Antibody variants against the toxin Doc

The target is Doc from Bacillales, the toxin of a bacterial toxin–antitoxin pair. The site lies mainly on its C-terminal helix and the strand that follows, where aromatic and aliphatic side chains sit among charged ones.

Target sequence: MTTFLTKEEVISAHYFMMKKMNDADQAGVKDHGLLESAVHRPQQCVFGEDAYPNLFDKAAALLESLVKNHCFHNGNKRTAYLVTKSFLMINGKHLGMERVYAVEFIVDIAKGIHSLETTAFILKEYSVDR

The binder is an antibody Fv, made of heavy chain (HC) and light chain (LC) variable domains.

Starting sequences: VH: EVQLVQSGAEVKKPGSSVKVSCKASGGTFRESAFSWVRQAPGQGLEWMGGIFVPWGRANYAQKFQGRVTITADESTSTAYMELSSLRSEDTAVYYCARTWYDNGEESHSWGQGTLVTVSS VL: NFMLTQPHSVSESPGKTVTISCTRSSGDSENYKFYWYQQRPGSAPTTVIYRNNERPSGVPDRFSGSIDSSSNSASLTISGLKTEDEADYYCQSKNVSTLIRVFGGGTKLTVL

Numbering is sequential along each chain and follows no antibody scheme. Nothing here is measured: the structures are computed, and each effect comes from comparing how the modelled interfaces are rated. Every variant is built on and judged against the baseline, the best design up to that point.

1. Problem: What does HC Y101I, in CDR-H3, do to binding? Solution: It is predicted to diminish binding and is not kept. HC Tyr101 rests against target Ala120, Phe121 and Lys124, whereas the isoleucine cannot be placed reliably. Losing the ring's broad surface may matter, but without a dependable structure the cause stays open.

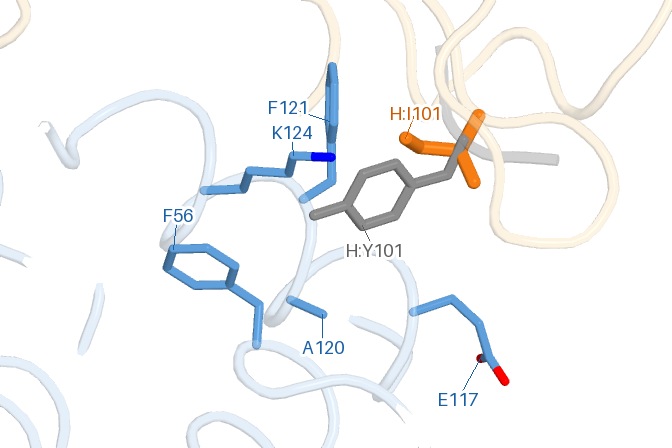
HC Y101I, with the old side chain in gray, the new one in orange, and target Phe56, Glu117, Ala120, Phe121 and Lys124 in blue. Each close-up shows one of several predicted models, with close polar atoms joined by dashes; a bond that most other predictions lack is treated as absent in the text.

2. Problem: How does HC E31N, in CDR-H1, fare? Solution: Predicted affinity is much higher, and this variant becomes the baseline. HC Glu31 hydrogen-bonds to target Ser115 and Thr118 but holds its negative charge near target Glu117. The shorter, neutral asparagine keeps a hydrogen bond to target Thr118 and contact with Phe121, so relief of repulsion is a likely reason for the gain. The HC Asn103 backbone also gains a hydrogen bond to target Glu117, although HC Asp102 now lies near that same acid.

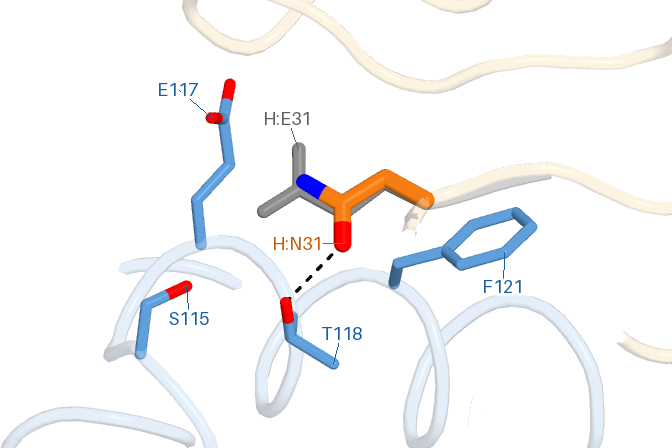
HC E31N beside target Ser115, Glu117, Thr118 and Phe121.

3. Problem: What happens when HC Y101P puts a proline into CDR-H3? Solution: The mutation is predicted to be neutral, so tyrosine stays. The tyrosine touches target Glu117, Ala120, Phe121 and Lys124, while proline reaches only Phe121. The HC Asn103 hydrogen bond and a salt bridge from HC Glu106 to target Lys124 disappear, but so does the close approach of HC Asp102 to target Glu117. That relief may offset some losses, though the contacts do not fully explain the tolerance.

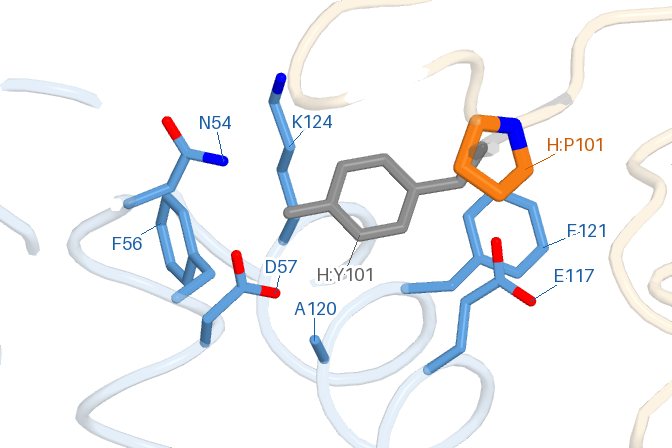
HC Y101P with target residues including Glu117, Ala120, Phe121 and Lys124.

4. Problem: What is the effect of LC K33V, in CDR-L1? Solution: It is predicted to boost binding greatly and is carried forward. Both side chains lie against target Val128, but valine offers this nonpolar strand residue a compact, uncharged partner, which plausibly suits it better. LC Arg51 also gains a hydrogen bond to the backbone of target Ser127. The improvement comes despite lost salt bridges from LC Glu30 to target Arg130 and from LC Arg51 to target Glu125.

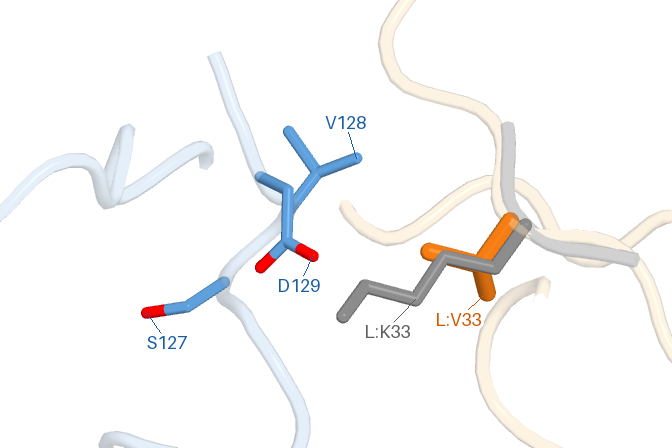
LC K33V next to target Ser127, Val128 and Asp129.

5. Problem: What comes of lengthening a CDR-H1 side chain with HC S32M? Solution: Predicted affinity is about the same, and serine is retained. Serine and methionine both only graze target Phe121, so the extra hydrophobic length appears to find nothing to fill. Next door, HC Asn31 loses its packing against target Thr118.

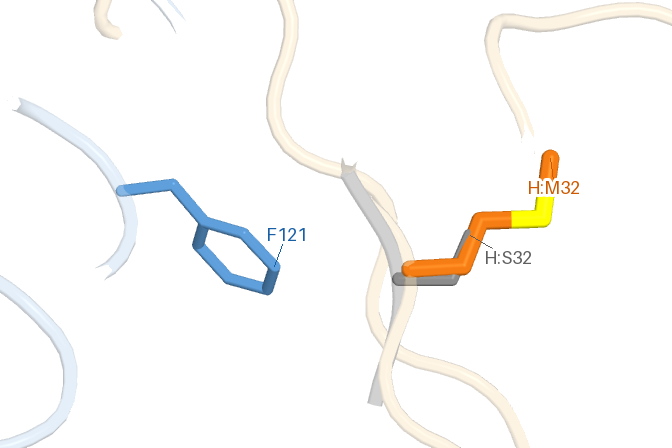
HC S32M and target Phe121.

6. Problem: How does HC D102Q, in CDR-H3, compare with the baseline? Solution: It is predicted to be neutral and is set aside. HC Asp102 sits near the like-charged target Glu117, and glutamine removes that pairing while making only glancing contact. The repulsion may be weak here, perhaps because water screens it.

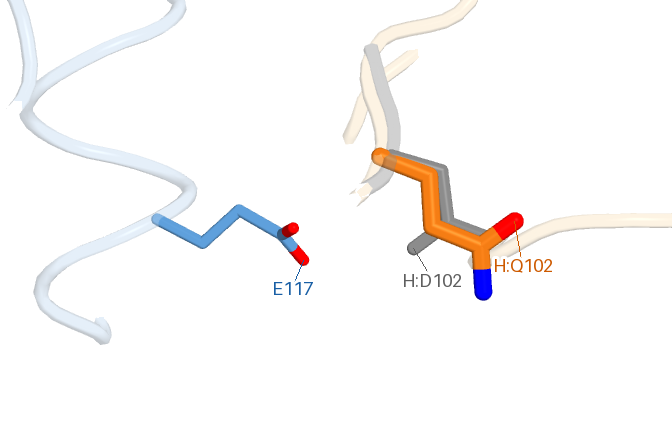
HC D102Q and target Glu117.

7. Problem: What follows from reversing a CDR-L2 charge with LC R51E? Solution: Predicted binding is essentially unchanged, so arginine remains. LC Arg51 leans on target Lys124 and hydrogen-bonds to the target backbone at Lys124 and Ser127. Glutamate gives up these contacts and sits near target Glu125, another acid. New packing of HC Trp55 against target Tyr101, and of HC Glu106 against target Lys124, may compensate for what looks like a poor exchange.

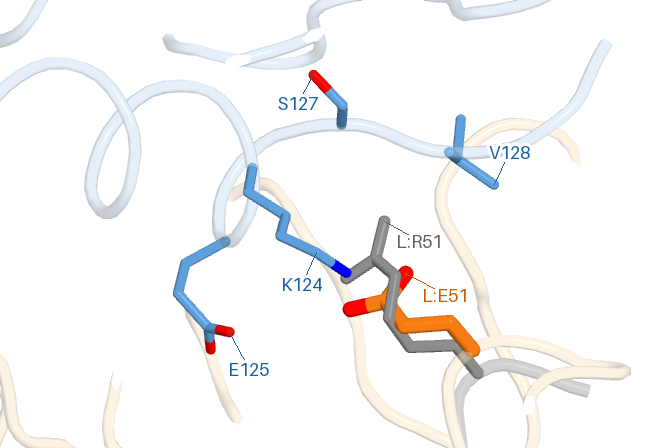
LC R51E alongside target Lys124, Glu125, Ser127 and Val128.

8. Problem: What do HC N31D/R57T and LC V96I, in CDR-H1, CDR-H2 and CDR-L3, do together? Solution: The combination is predicted to be deleterious and is dropped. HC Asp31 keeps the hydrogen bond to target Thr118, but faces target Glu117 with a like charge where the baseline's asparagine makes a hydrogen bond. HC Tyr101 also stops packing against target Glu117, and HC Asn103 loses its bond there. HC Thr57 lacks the arginine's contact with target Tyr101, while LC Ile96 keeps the valine's contacts and adds target Gly96. Renewed repulsion is a reasonable suspect, but no single mutation can be blamed.

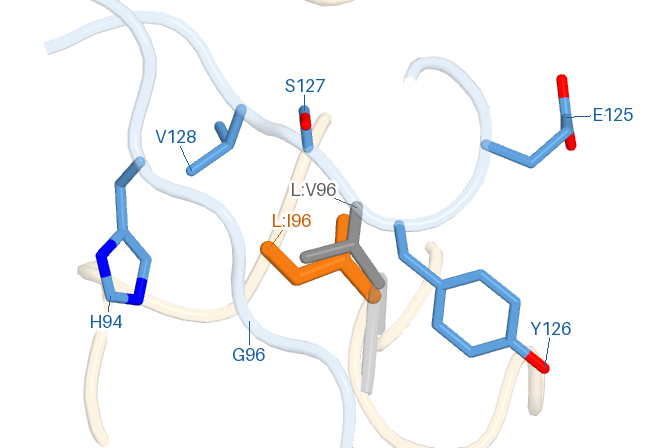
LC V96I among target His94, Gly96, Tyr126, Ser127 and Val128.

9. Problem: What happens when LC N31G removes a CDR-L1 side chain? Solution: Predicted affinity holds about level, and the baseline stands. LC Asn31 hydrogen-bonds to target His94, whereas glycine merely brushes target Val128. That bond seems to contribute little, as is common for polar groups that can bond to water instead.

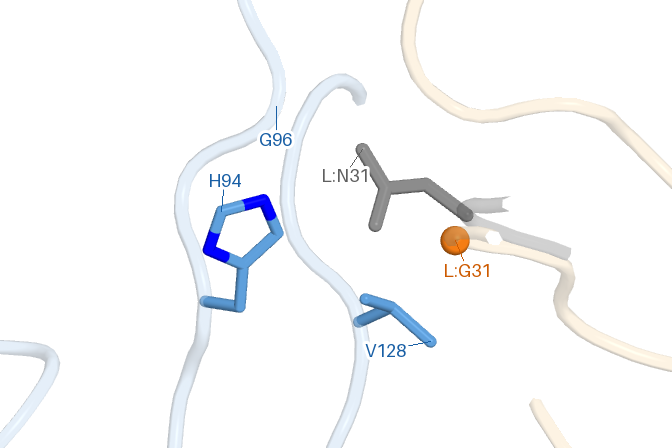
LC N31G with target His94, Gly96 and Val128.

10. Problem: How does HC F52L/P54I/E106D, spanning CDR-H2 and CDR-H3, turn out? Solution: Predicted affinity is lower, and none of the three is kept. HC Phe52 spans target Phe121, Ile122, Glu125 and Tyr126, and leucine no longer reaches Ile122. Isoleucine at HC 54 trades the proline's contact with target Phe121 for one with His114, while HC Asp106 preserves the salt bridge to target Lys124. A looser fit over the helix's hydrophobic face could explain the decline, though the mutations are not tested separately.

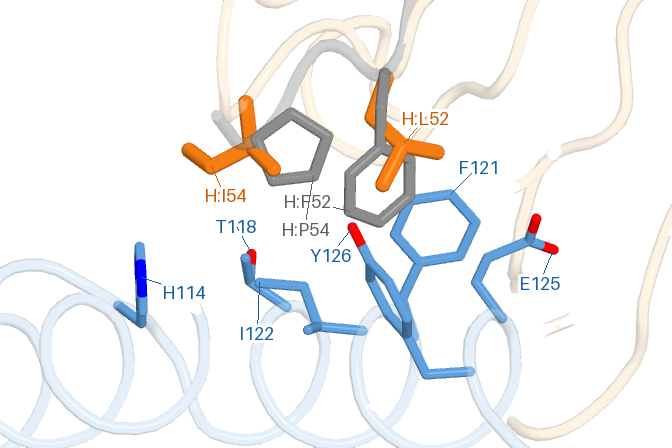
HC F52L/P54I against target His114, Thr118, Phe121, Ile122, Glu125 and Tyr126.

11. Problem: What does HC N31H do in CDR-H1? Solution: It is predicted to diminish binding sharply, so asparagine stays. HC Asn31 hydrogen-bonds to both target Glu117 and Thr118. Histidine keeps only the bond to target Thr118, though it presses against Glu117, Thr118 and Phe121, and HC Tyr101 loses its packing with target Glu117. The ring may be too bulky for a spot that suits a small amide, and added contacts elsewhere do not make up the difference.

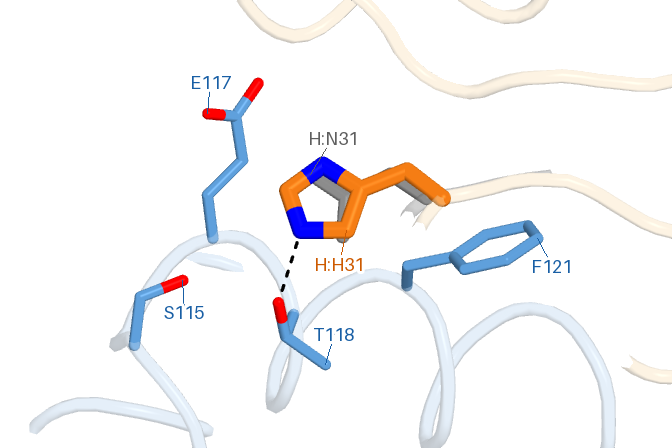
HC N31H near target Ser115, Glu117, Thr118 and Phe121.

12. Problem: What is the result of lengthening a CDR-H3 acid with HC D102E? Solution: The change is predicted to be neutral and is not adopted. Glutamate escapes the aspartate's close pairing with target Glu117 and scarcely contacts it. With aspartate, glutamine and glutamate all comparable, this side chain appears to matter little.

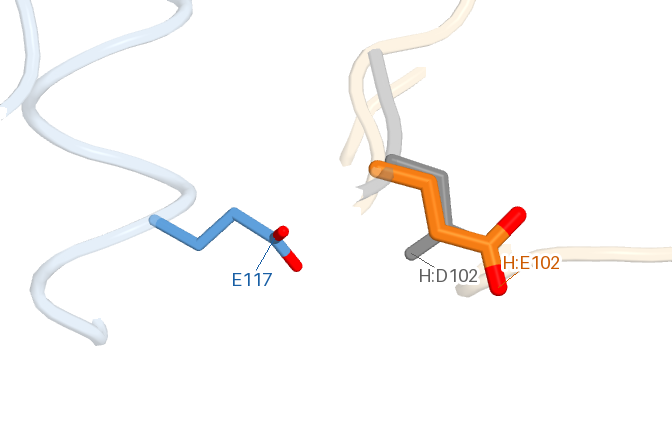
HC D102E beside target Glu117.

13. Problem: How does the design respond to HC Y101K, in CDR-H3? Solution: Predicted affinity is lower, and tyrosine is retained. In this baseline, HC Tyr101 hydrogen-bonds to target Asp57 and lies across Glu117, Ala120, Phe121 and Lys124. Lysine makes a salt bridge to target Asp57 but abandons all that packing. Since the tolerated proline still touches target Phe121, some nonpolar contact there may count for more than a charge pair.

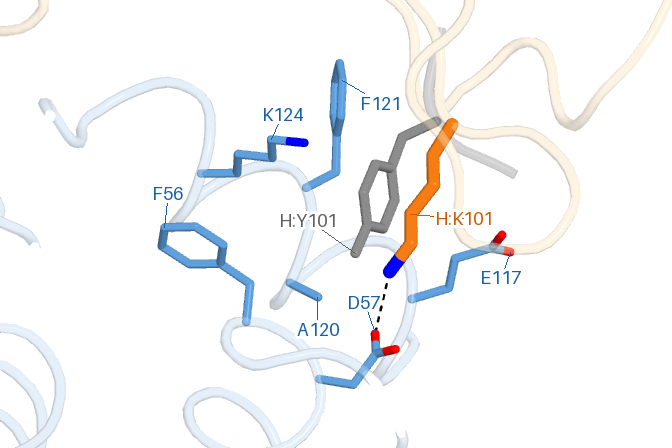
HC Y101K with target Asp57, Glu117, Ala120, Phe121 and Lys124.

14. Problem: What does LC V96Y, in CDR-L3, bring? Solution: It is predicted to be deleterious, leaving valine in place. LC Val96 sits against target Tyr126, Ser127 and Val128. Tyrosine keeps these contacts, reaches target Gly96 and hydrogen-bonds to target His94. Meanwhile, LC Asn31 loses its own bond to that histidine, and HC Tyr101 loses its packing with target Glu117. The large ring may shift how the antibody sits, but the contacts alone give no clear explanation.

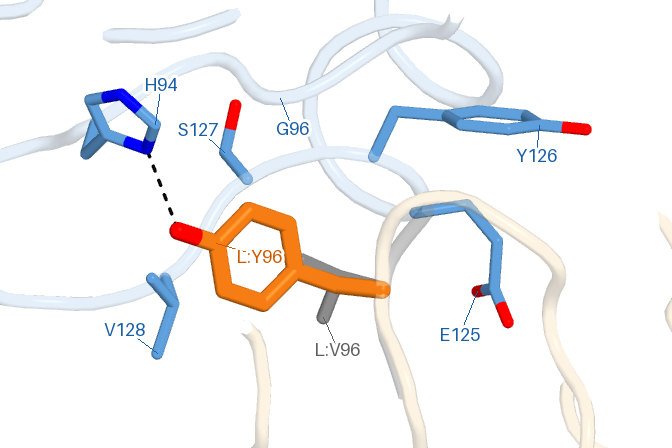
LC V96Y amid target His94, Gly96, Tyr126, Ser127 and Val128.

15. Problem: What is the joint effect of HC W55L/E106N and LC S29F, in CDR-H2, CDR-H3 and CDR-L1? Solution: The set is predicted to be beneficial and becomes the baseline. HC Trp55 contacts target Phe105, Ile122 and Tyr126, while leucine keeps only the packing against Tyr126. HC Asn106 replaces a salt bridge to target Lys124 with a hydrogen bond and removes a negative charge near target Glu125. Neither residue at LC 29 touches the target consistently. New salt bridges join HC Arg57 to target Glu98 and LC Glu54 to target Lys124, and LC Tyr50 hydrogen-bonds to target Glu125. In exchange, HC Tyr101 loses contact with target Lys124, and LC Asn31 loses its bond to target His94. Better charge matching may underlie the gain, but the credit belongs to the set as a whole.

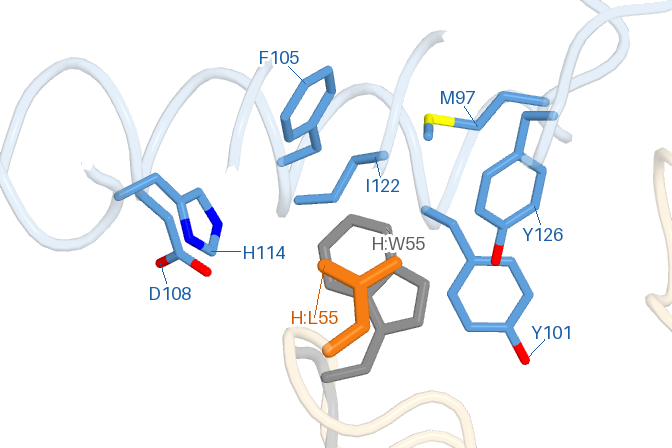
HC W55L with target residues including Tyr101, Phe105, Ile122 and Tyr126.

The best design overall carries HC E31N/W55L/E106N and LC S29F/K33V. Its predicted affinity is much higher than that of the start, and its interface is modelled with confidence.

Final sequences: VH: EVQLVQSGAEVKKPGSSVKVSCKASGGTFRNSAFSWVRQAPGQGLEWMGGIFVPLGRANYAQKFQGRVTITADESTSTAYMELSSLRSEDTAVYYCARTWYDNGENSHSWGQGTLVTVSS VL: NFMLTQPHSVSESPGKTVTISCTRSSGDFENYVFYWYQQRPGSAPTTVIYRNNERPSGVPDRFSGSIDSSSNSASLTISGLKTEDEADYYCQSKNVSTLIRVFGGGTKLTVL

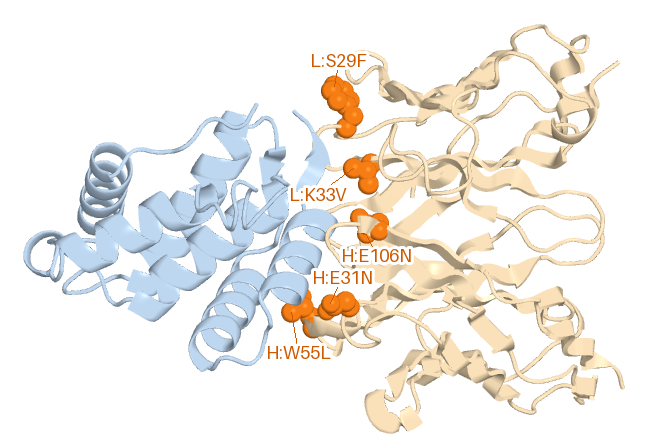
The whole final complex, with the target in pale blue, the binder in pale orange and the side chains that differ from the start as orange spheres.

For this target, the predictions favor nonpolar cover over the helix and strand, with small neutral polar groups beside the helix's acids. HC Phe52, Pro54, Leu55 and Tyr101, along with LC Leu99, cover the patch formed by target Phe121, Ile122 and Tyr126, while compact valines at LC 33 and LC 96 meet target Val128. The clearest single preferences are valine over lysine at LC 33 and asparagine at HC 31, where it hydrogen-bonds to target Glu117 and Thr118. Around this core, HC Arg57, LC Lys94, LC Glu54 and LC Glu30 pair with target Glu98, Glu125, Lys124 and Arg130, respectively. HC Leu55, HC Asn106 and LC Phe29 are supported only as a group, and HC 32, HC 102, LC 31 and LC 51 tolerate the mutations tried.

The predictions disfavor glutamate, histidine and possibly aspartate at HC 31, tyrosine at LC 96, and isoleucine or lysine at HC 101, although proline is tolerated there. Across the site, they favor matching side-chain size and charge to the local surface over simply adding contacts.